Editing an antibody Fv against the RNA-binding protein KhpA

The target was KhpA, a small RNA-binding protein from Bacillaceae. Its site spanned helices, strands and neighboring loops, and mixed hydrophobic patches with acidic and basic side chains. The binder was an antibody Fv, made of a heavy and a light variable domain. All structures and binding changes described here were predicted by a computational model, not observed in experiments.

Target sequence: MLKELVVTIARSLVDHPDDVDVQEEEVDGMTVFTLSVHEEDIGKVIGKSGRVANAIRNVLTAANRNQGKVRLNIAD

Starting design: VH: EVQLVESGGGLVQPGGSLRLSCAASGFDINRSRINWVRQAPGKGLEWVSWIYVETELIYYADSVKGRFTISRDNAKNSLSLQMNSLRDEDTAVYYCARLRFEKRSGYMDVWGQGTTVTVSS VL: DIQMTQSPSSVSASVGDRVTITCRASQGIIKWLAWYQQKPGKAPKFLIYAASNLASGVPSRFSGSGSGTDFTLTISSLQPEDFATYYCLQTFDETYTFGGGTKVEIK

The two are predicted to dock like this:
Amino acid sequence: MLKELVVTIARSLVDHPDDVDVQEEEVDGMTVFTLSVHEEDIGKVIGKSGRVANAIRNVLTAANRNQGKVRLNIAD
Amino acid sequence: EVQLVESGGGLVQPGGSLRLSCAASGFDINRSRINWVRQAPGKGLEWVSWIYVETELIYYADSVKGRFTISRDNAKNSLSLQMNSLRDEDTAVYYCARLRFEKRSGYMDVWGQGTTVTVSS
Amino acid sequence: DIQMTQSPSSVSASVGDRVTITCRASQGIIKWLAWYQQKPGKAPKFLIYAASNLASGVPSRFSGSGSGTDFTLTISSLQPEDFATYYCLQTFDETYTFGGGTKVEIK
């Protein structure tokens, strides 16, 4: 559910959608997504001053309401 | 082949300013998360800040926020750390280090040799 | 900020000894922890990432374990070149934190 949301958003932002990978891990009620993209696309998912990454995080936080903490890490 | 080299360290009085540089060779700094890490004499390592250079996403430690600024240097493949309002506790060896993410963790795989900053009356 | 508490602050050991160093995070960090070795006058050297994965070229006598808040670095048989200070680093948060360090000294 949230993992698929991250994949869908990332694929729409990048030039190499087939290289999008999202790993999900859980610890102590926190869900952590690690997003990997083609190296040419890292800047597209971060955005200037982190604007895109923060927007994705805000969407995930809203979608995960009352179900624990959610984090998004972008692997570079 | 992959190297980072710091420069610009020196002696400065409290309240003064100093500009450090970090020059990279063997890799493209723009697609890298570059950290500044410092070590006061006889003390442990302290993380200062990092930048993802291409996007200028920047984070600072609370101890330096508002006083230190990372920016790209005019020199190709380098960046600088502007340090203002320096205090005695800013005395340290300053390293720049490249951070990589792999699997589920970040790690600093390439370190410079460090440049020494001394803040003294 | 996530605090990293490292213990002991120092240990005296002989060549061949098993040395264990611990690092505790103030909150869960999964396995987002790395270990570094530093010799006097030198930059830190990367040893372990993701709590347990050895960096290329690191001898197999080094091992790491742990998840969540409690992490351990072990040297199974201490060698003369292992006398150094060891640091853990968390990269779970956007603001990174080193542990206070553990100095390993020859007895």

Residues are numbered sequentially along each chain, and binder residues are marked heavy or light. At the start, heavy Tyr52, Thr55 and Leu57 in the CDR-H2 loop covered the target's stretch from Ile42 to Gly50, while heavy Phe101 lay against target Ala75. Light Ile30, Trp32 and Phe92 met the surface around target Val27, Val32 and Asn73. Salt bridges joined heavy Arg33 to target Asp76, heavy Arg104 to target Glu25, light Asp93 to target Arg71, and light Glu94 to target Arg57. Each round edited the running best, initially this design, and was compared with it. Edits were carried forward only when the variant ranked higher.

Round 1. Heavy Arg33→Ser / heavy Leu57→Thr ranked far lower than the starting design. The arginine had paired with target Asp76, and the leucine had rested against target Ile46, Ser49 and Gly50. The variant could not be placed reliably, so lost charge pairing and reduced hydrophobic cover were plausible explanations only.

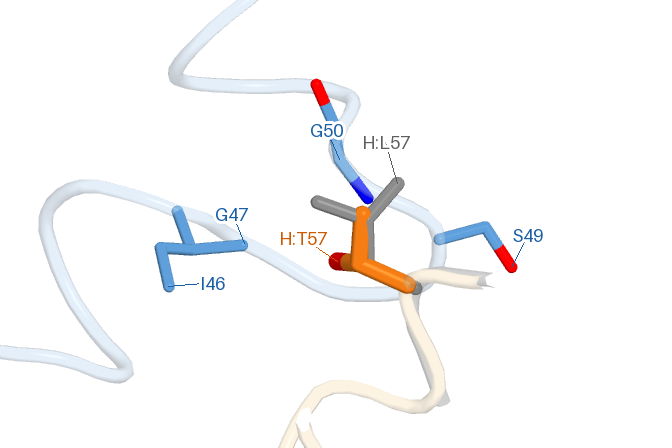
Heavy Leu57→Thr is overlaid on the earlier pose, with the old side chain gray, the new one orange, and target Ile46, Ser49 and Gly50 blue. Dashes in these pictures mark polar contacts in a single prediction; some don't hold up in repeat predictions, and the text doesn't count them.

Round 2. Heavy Arg31→Lys / heavy Leu57→Ser was predicted to destabilize the complex greatly. Heavy Arg31, in CDR-H1, had contacted target Glu40. Lysine preserved its charge, whereas serine gave up a hydrophobic side chain beside target Ile46. That made heavy position 57 a suspect again, but it was never edited alone, and no dependable structure emerged.

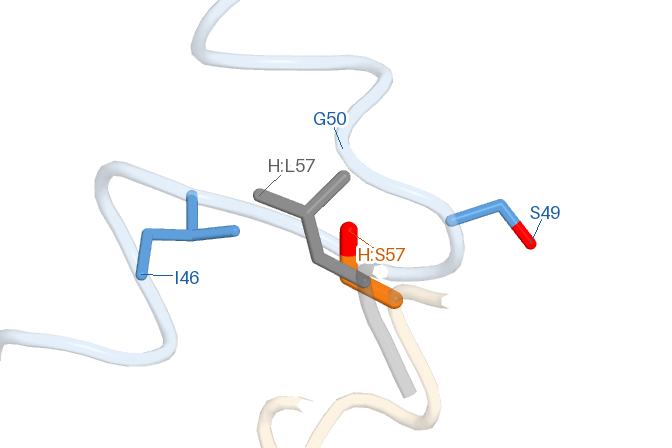
Heavy Leu57→Ser is shown beside target Ile46, Ser49 and Gly50.

Round 3. With heavy Tyr52→Arg, predicted binding was improved, and the variant became the running best. Tyrosine had lain against target Ile42, Ile46 and Asp76. Arginine kept the Ile42 contact and formed a salt bridge with Asp76. The charge pair apparently outweighed losing this residue's contact with Ile46 and that of heavy Leu57 with target Gly50.

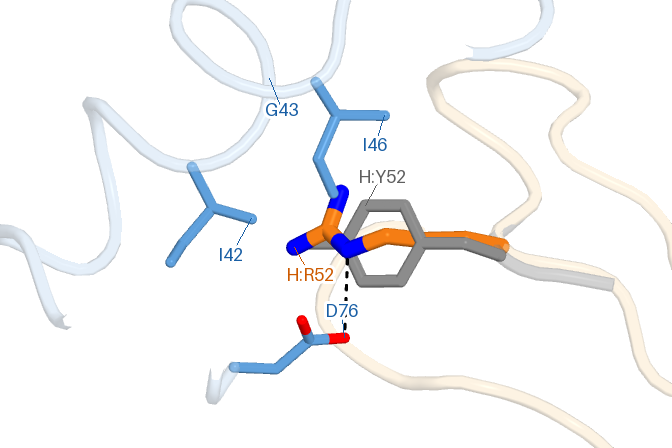
Heavy Tyr52→Arg is shown with target Ile42, Ile46 and Asp76.

Round 4. Heavy Arg104→Glu / light Phe92→Arg was computed to be strongly unfavorable. Reversing the charge in CDR-H3 removed the salt bridge to target Glu25 and contacts with target Gln23 and Thr34. In CDR-L3, phenylalanine had covered target Met30, Val32 and Arg71, but arginine kept only Met30 and brought its positive charge close to Arg71. Either mismatch could have contributed.

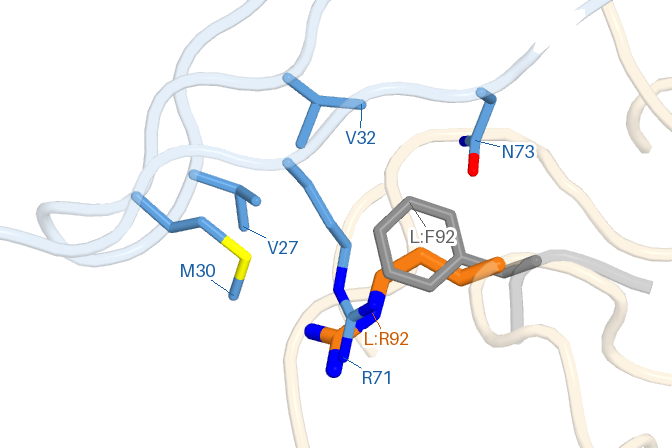
Light Phe92→Arg is shown among target Met30, Val32 and Arg71.

Round 5. Heavy Glu54→Thr / heavy Phe101→Lys made the design much less likely to bind, by the model. The glutamate had only grazed target Gly43, while the phenylalanine had sat against target Ala75 and Asp76. Losing the ring seemed the likelier cost, though the variant's position was too uncertain to tell.

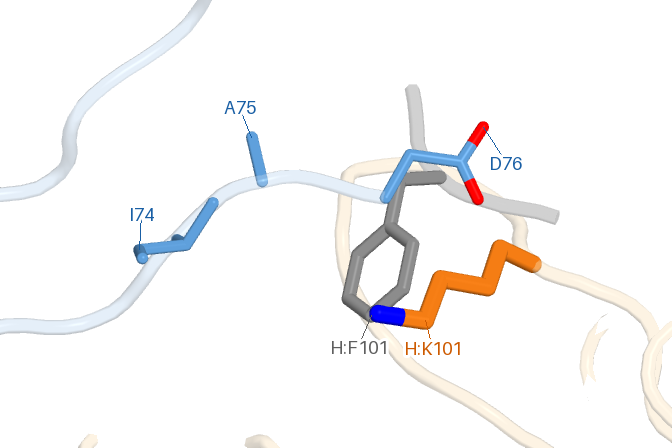
Heavy Phe101→Lys is shown near target Ile74, Ala75 and Asp76.

Round 6. Heavy Arg104→Leu ranked lower than the running best. Arginine had reached target Gln23 and Thr34 and formed a salt bridge with target Glu25, whereas leucine found no lasting partner. Because this edit came alone, it suggested that the position needed arginine's reach and positive charge, which hydrophobic bulk could not replace.

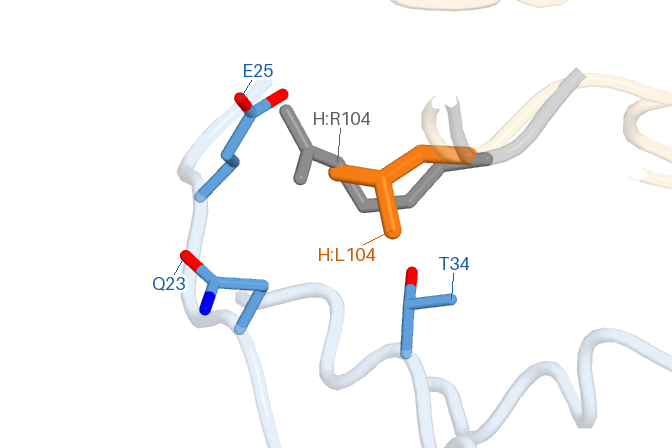
Heavy Arg104→Leu is shown with target Gln23, Glu25 and Thr34.

Round 7. Predicted binding after heavy Arg52→Trp / light Trp32→Tyr was sharply reduced. The new tryptophan touched target Ile42, Ile46 and Asp76 but could not form a salt bridge. In CDR-L1, tyrosine traded packing against target Thr34 and Asn73 for a hydrogen bond to Asn73. Heavy Phe101 also exchanged its packing for backbone hydrogen bonding to target Asp76. The new polar contacts seemingly did not repay these losses.

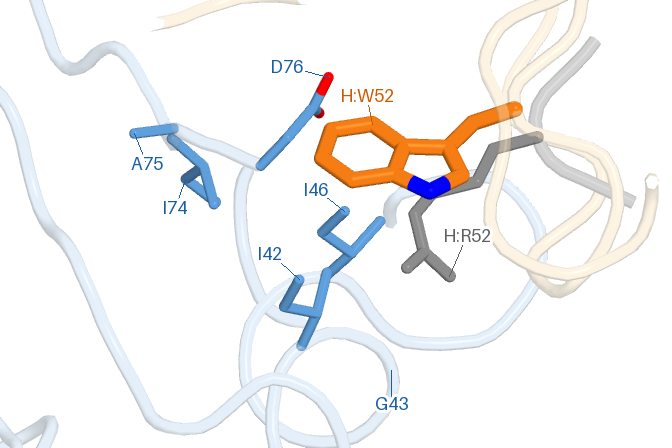
Heavy Arg52→Trp is shown beside target Ile42, Ile46 and Asp76.

Round 8. Heavy Arg52→Phe / heavy Thr55→Gly was computed to be very unfavorable. Phenylalanine removed a charge that had paired with target Asp76. The threonine had fitted against target Gly43, Ile46 and Gly47 while its backbone hydrogen-bonded to that of target Ser49. Glycine may have left a gap or loosened the loop, but the model gave no trustworthy arrangement to check.

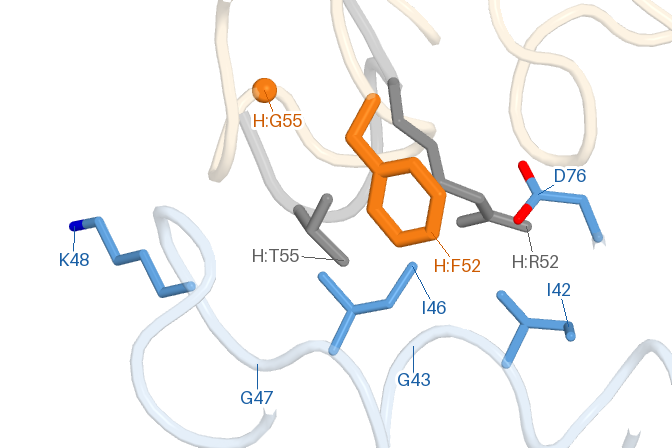
Heavy Arg52→Phe / heavy Thr55→Gly is overlaid on the earlier pose near target Ile42, Gly43, Ile46 and Asp76.

Round 9. Light Gly28→Trp / light Phe92→Tyr ranked far lower. The glycine's backbone had hydrogen-bonded to target Asp28, and the phenylalanine had occupied the patch formed by target Met30, Val32 and Arg71. One edit added a bulky ring and the other a polar hydroxyl. Either might have disturbed a close fit, although the new contacts remained unresolved.

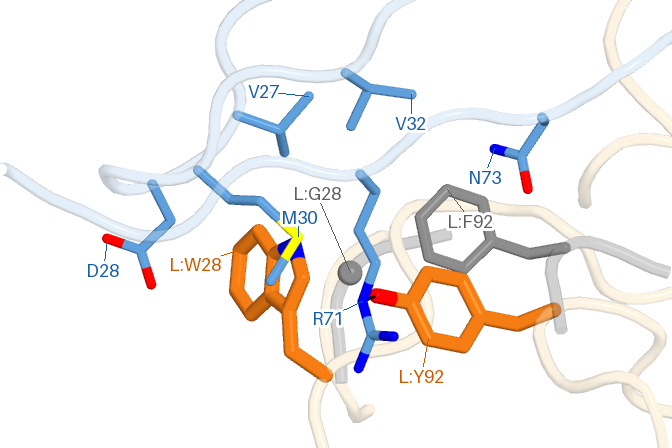
Light Gly28→Trp / light Phe92→Tyr is shown with target Asp28, Met30, Val32 and Arg71.

Round 10. Heavy Thr55→Lys / light Phe92→Asp was predicted to destabilize the complex severely. A long, charged lysine replaced the compact threonine beside target Gly43 and Ile46, and aspartate replaced the ring over target Met30 and Val32. No reliable pose resulted. Both edits probably put charge against largely nonpolar surface, where shedding water is costly.

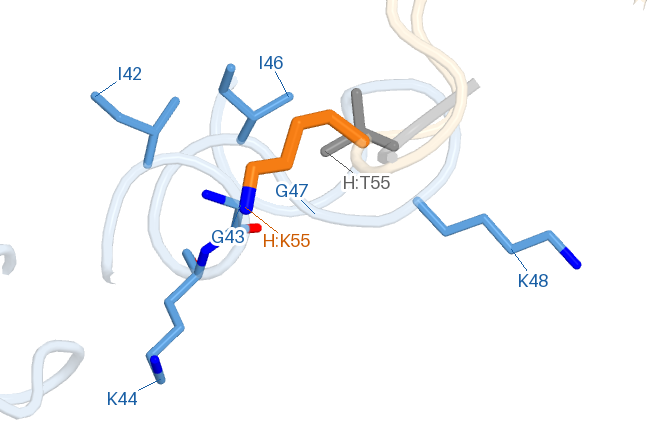
Heavy Thr55→Lys is overlaid on the earlier pose beside target Gly43, Ile46, Gly47 and Lys48.

Round 11. With heavy Arg31→Tyr / heavy Glu56→Gly, predicted binding was greatly reduced. The arginine had brushed target Glu39 and Glu40, and tyrosine made no consistent contact. The glutamate had skimmed target Lys48 and Ser49, and glycine retained only the latter. These faint contacts explained little, but heavy Arg104 also lost its salt bridge to target Glu25, hinting at a wider shift.

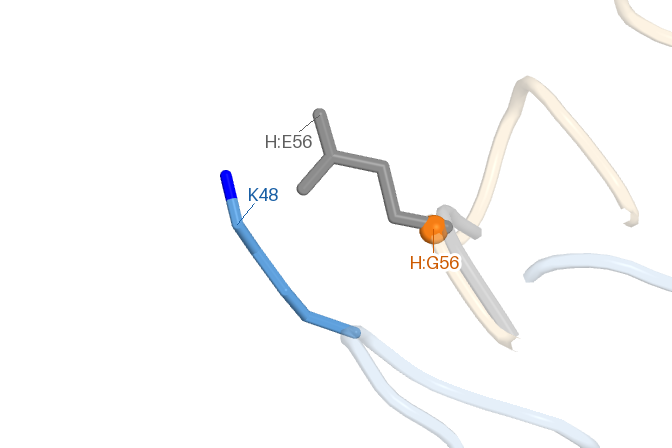
Heavy Glu56→Gly is shown next to target Lys48.

Round 12. Light Phe92→Tyr / light Glu94→Tyr left the design far less likely to bind, by the model. In the running best, the glutamate had formed salt bridges with target Arg57 and Arg71, which neutral tyrosine could not replace. The other tyrosine again added a hydroxyl to the ring beside target Met30 and Val32. The pose was uncertain, and the two effects could not be separated.

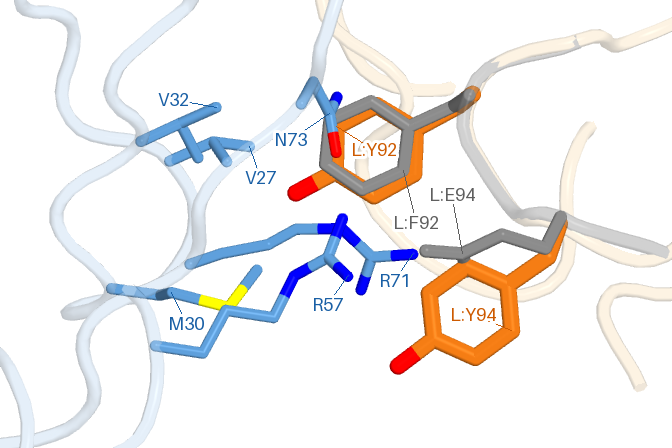
Light Phe92→Tyr / light Glu94→Tyr is overlaid on the earlier pose with target Met30, Val32, Arg57 and Arg71.

Round 13. Light Gly28→Asp ranked far lower. Glycine had offered a backbone hydrogen bond to target Asp28, and after this single edit the model could not settle on a complex. The loop may have needed glycine's small size or backbone freedom, with repulsion between the two aspartates a possible extra cost.

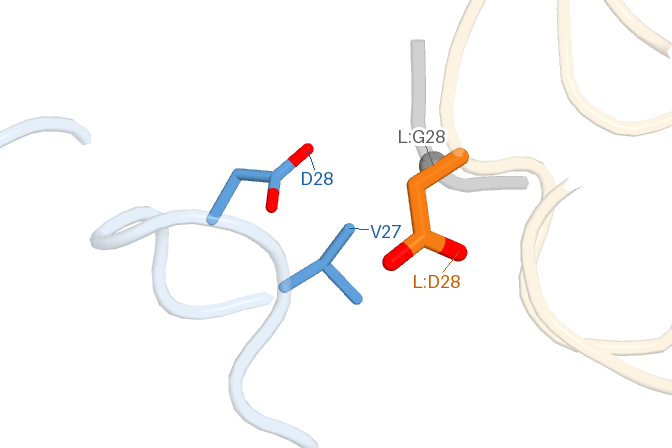
Light Gly28→Asp is shown beside target Val27 and Asp28.

Round 14. Heavy Leu99→Tyr / light Ile30→Leu was predicted to stabilize the complex, and both edits joined the running best. Heavy Leu99 had made no persistent contact, but the longer tyrosine reached target Asp76. Light Leu30 kept contact with target Glu25 and Val27 and added Val32, which isoleucine had not held in the previous running best. Heavy Arg52 shifted its packing from target Ile42 to Asp76, heavy Leu57 regained target Ser49 and Gly50, and light Trp32 lost target Thr34. Fuller packing may explain the gain, though neither edit could be credited alone.

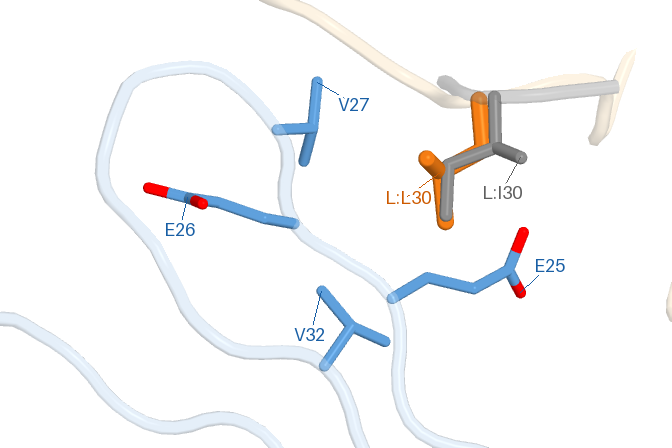
Light Ile30→Leu is shown with target Glu25, Val27 and Val32.

Round 15. Heavy Glu56→Asp / light Phe92→Val was computed to be highly unfavorable. In this running best, the glutamate formed a salt bridge with target Lys48. Both edits kept the general chemistry but shortened the side chain, so aspartate may have fallen short of that lysine, and valine may have underfilled the patch at target Met30 and Val32. No credible structure was available to confirm either idea.

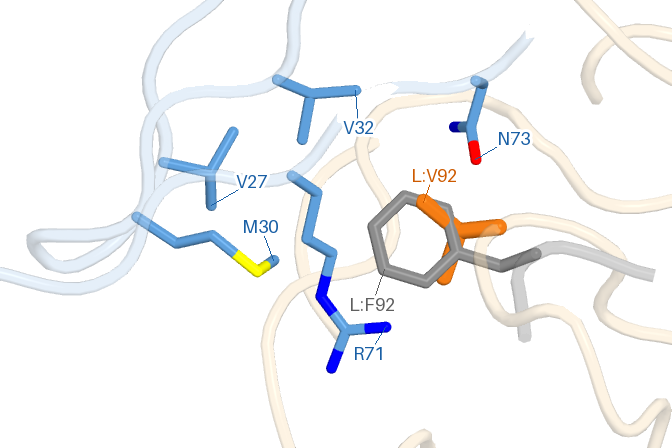
Light Phe92→Val is shown among target Met30, Val32 and Arg71.

Round 16. Heavy Val53→Gly / heavy Thr55→Val ranked higher and became the running best. Heavy position 53 had no regular target partner before or after. Heavy Val55 kept threonine's contacts with target Gly43, Ile46 and Gly47 and the backbone hydrogen bond to target Ser49. Elsewhere, heavy Arg33 gained a hydrogen bond to the backbone of target Ile74, heavy Arg52 regained target Ile42 and heavy Phe101 reached target Thr34, while heavy Leu57 released target Ser49 and Gly50. A methyl in place of a hydroxyl may have suited the nonpolar surface, or glycine may have let the loop resettle.

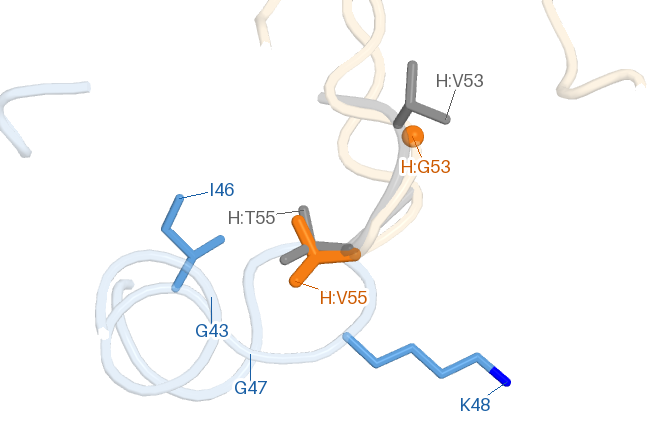
Heavy Val53→Gly / heavy Thr55→Val is shown near target Gly43, Ile46 and Gly47.

Round 17. Heavy Arg52→Trp / heavy Phe101→Arg was predicted to destabilize the complex greatly. Tryptophan lay against target Ile42 and Ile46 but forfeited the salt bridge to target Asp76. The new arginine kept contact with target Ala75 and Asp76, lost Thr34 and formed no replacement bridge. Heavy Arg33 also lost its hydrogen bond to target Ile74. A weaker hold on the target's C-terminus probably outweighed a regained bridge between heavy Glu56 and target Lys48.

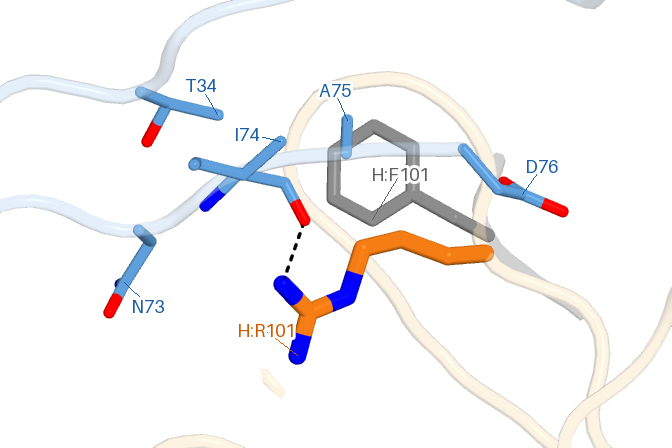
Heavy Phe101→Arg is shown with target Thr34, Ala75 and Asp76.

Round 18. With light Gly28→Tyr / light Phe92→Tyr, predicted binding was much reduced. Light Tyr28 touched target Val27 and hydrogen-bonded to target Asp28. Light Tyr92 stayed against target Arg71 and added a backbone hydrogen bond to it, but left target Met30 and Val32. Heavy Arg33 and Tyr99 also lost packing against target Asp76. The added contacts apparently came at the expense of the fit across both chains.

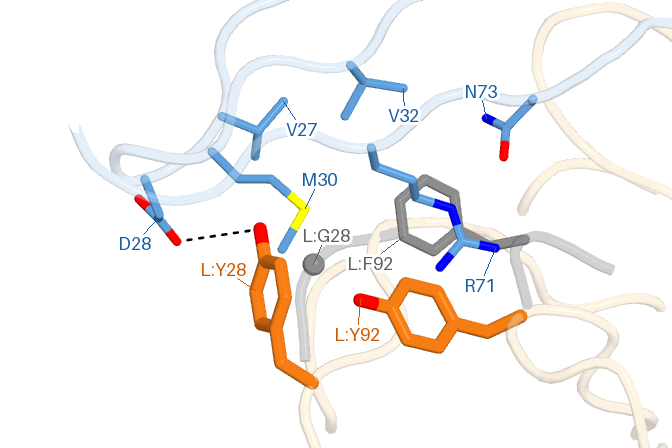
Light Gly28→Tyr / light Phe92→Tyr is shown with target Val27, Asp28, Met30, Val32 and Arg71.

The best design overall was the one from round 16, which ranked far higher than the start and had a confidently predicted interface. It carried heavy Tyr52→Arg / heavy Val53→Gly / heavy Thr55→Val / heavy Leu99→Tyr / light Ile30→Leu.

Final design: VH: EVQLVESGGGLVQPGGSLRLSCAASGFDINRSRINWVRQAPGKGLEWVSWIRGEVELIYYADSVKGRFTISRDNAKNSLSLQMNSLRDEDTAVYYCARYRFEKRSGYMDVWGQGTTVTVSS VL: DIQMTQSPSSVSASVGDRVTITCRASQGILKWLAWYQQKPGKAPKFLIYAASNLASGVPSRFSGSGSGTDFTLTISSLQPEDFATYYCLQTFDETYTFGGGTKVEIK

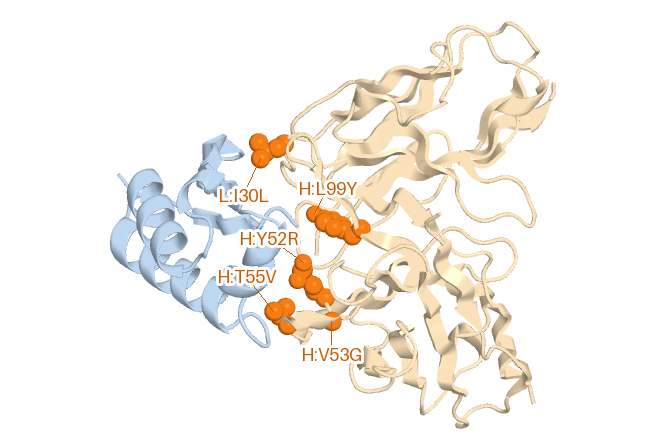
The whole final complex is shown with the target pale blue, the binder pale orange, and side chains that differ from the start as orange spheres.

Against KhpA, the predictions favored matched charges around closely fitted hydrophobic contacts. Target Asp76 was a focus, met by arginines at heavy positions 33 and 52 and flanked by aromatic rings at heavy 99 and 101. Another arginine at heavy 104 matched target Glu25, while acidic residues at light 93 and 94 matched target Arg71 and Arg57. The favored packing used compact valine at heavy 55 and leucine at heavy 57 against target Ile46, leucine at light 30 and phenylalanine at light 92 around target Val32, and tryptophan at light 32 against target Asn73.

Single edits gave the clearest support to heavy Arg52, heavy Arg104 and light Gly28, while the other preferences rested on paired edits or modelled contacts. Every variant lacking light Phe92 ranked far lower, although each carried a second edit. On the whole, the predictions argued against breaking salt bridges, bringing like charges together, adding a side chain at light 28, and placing polar or undersized residues on the hydrophobic patches.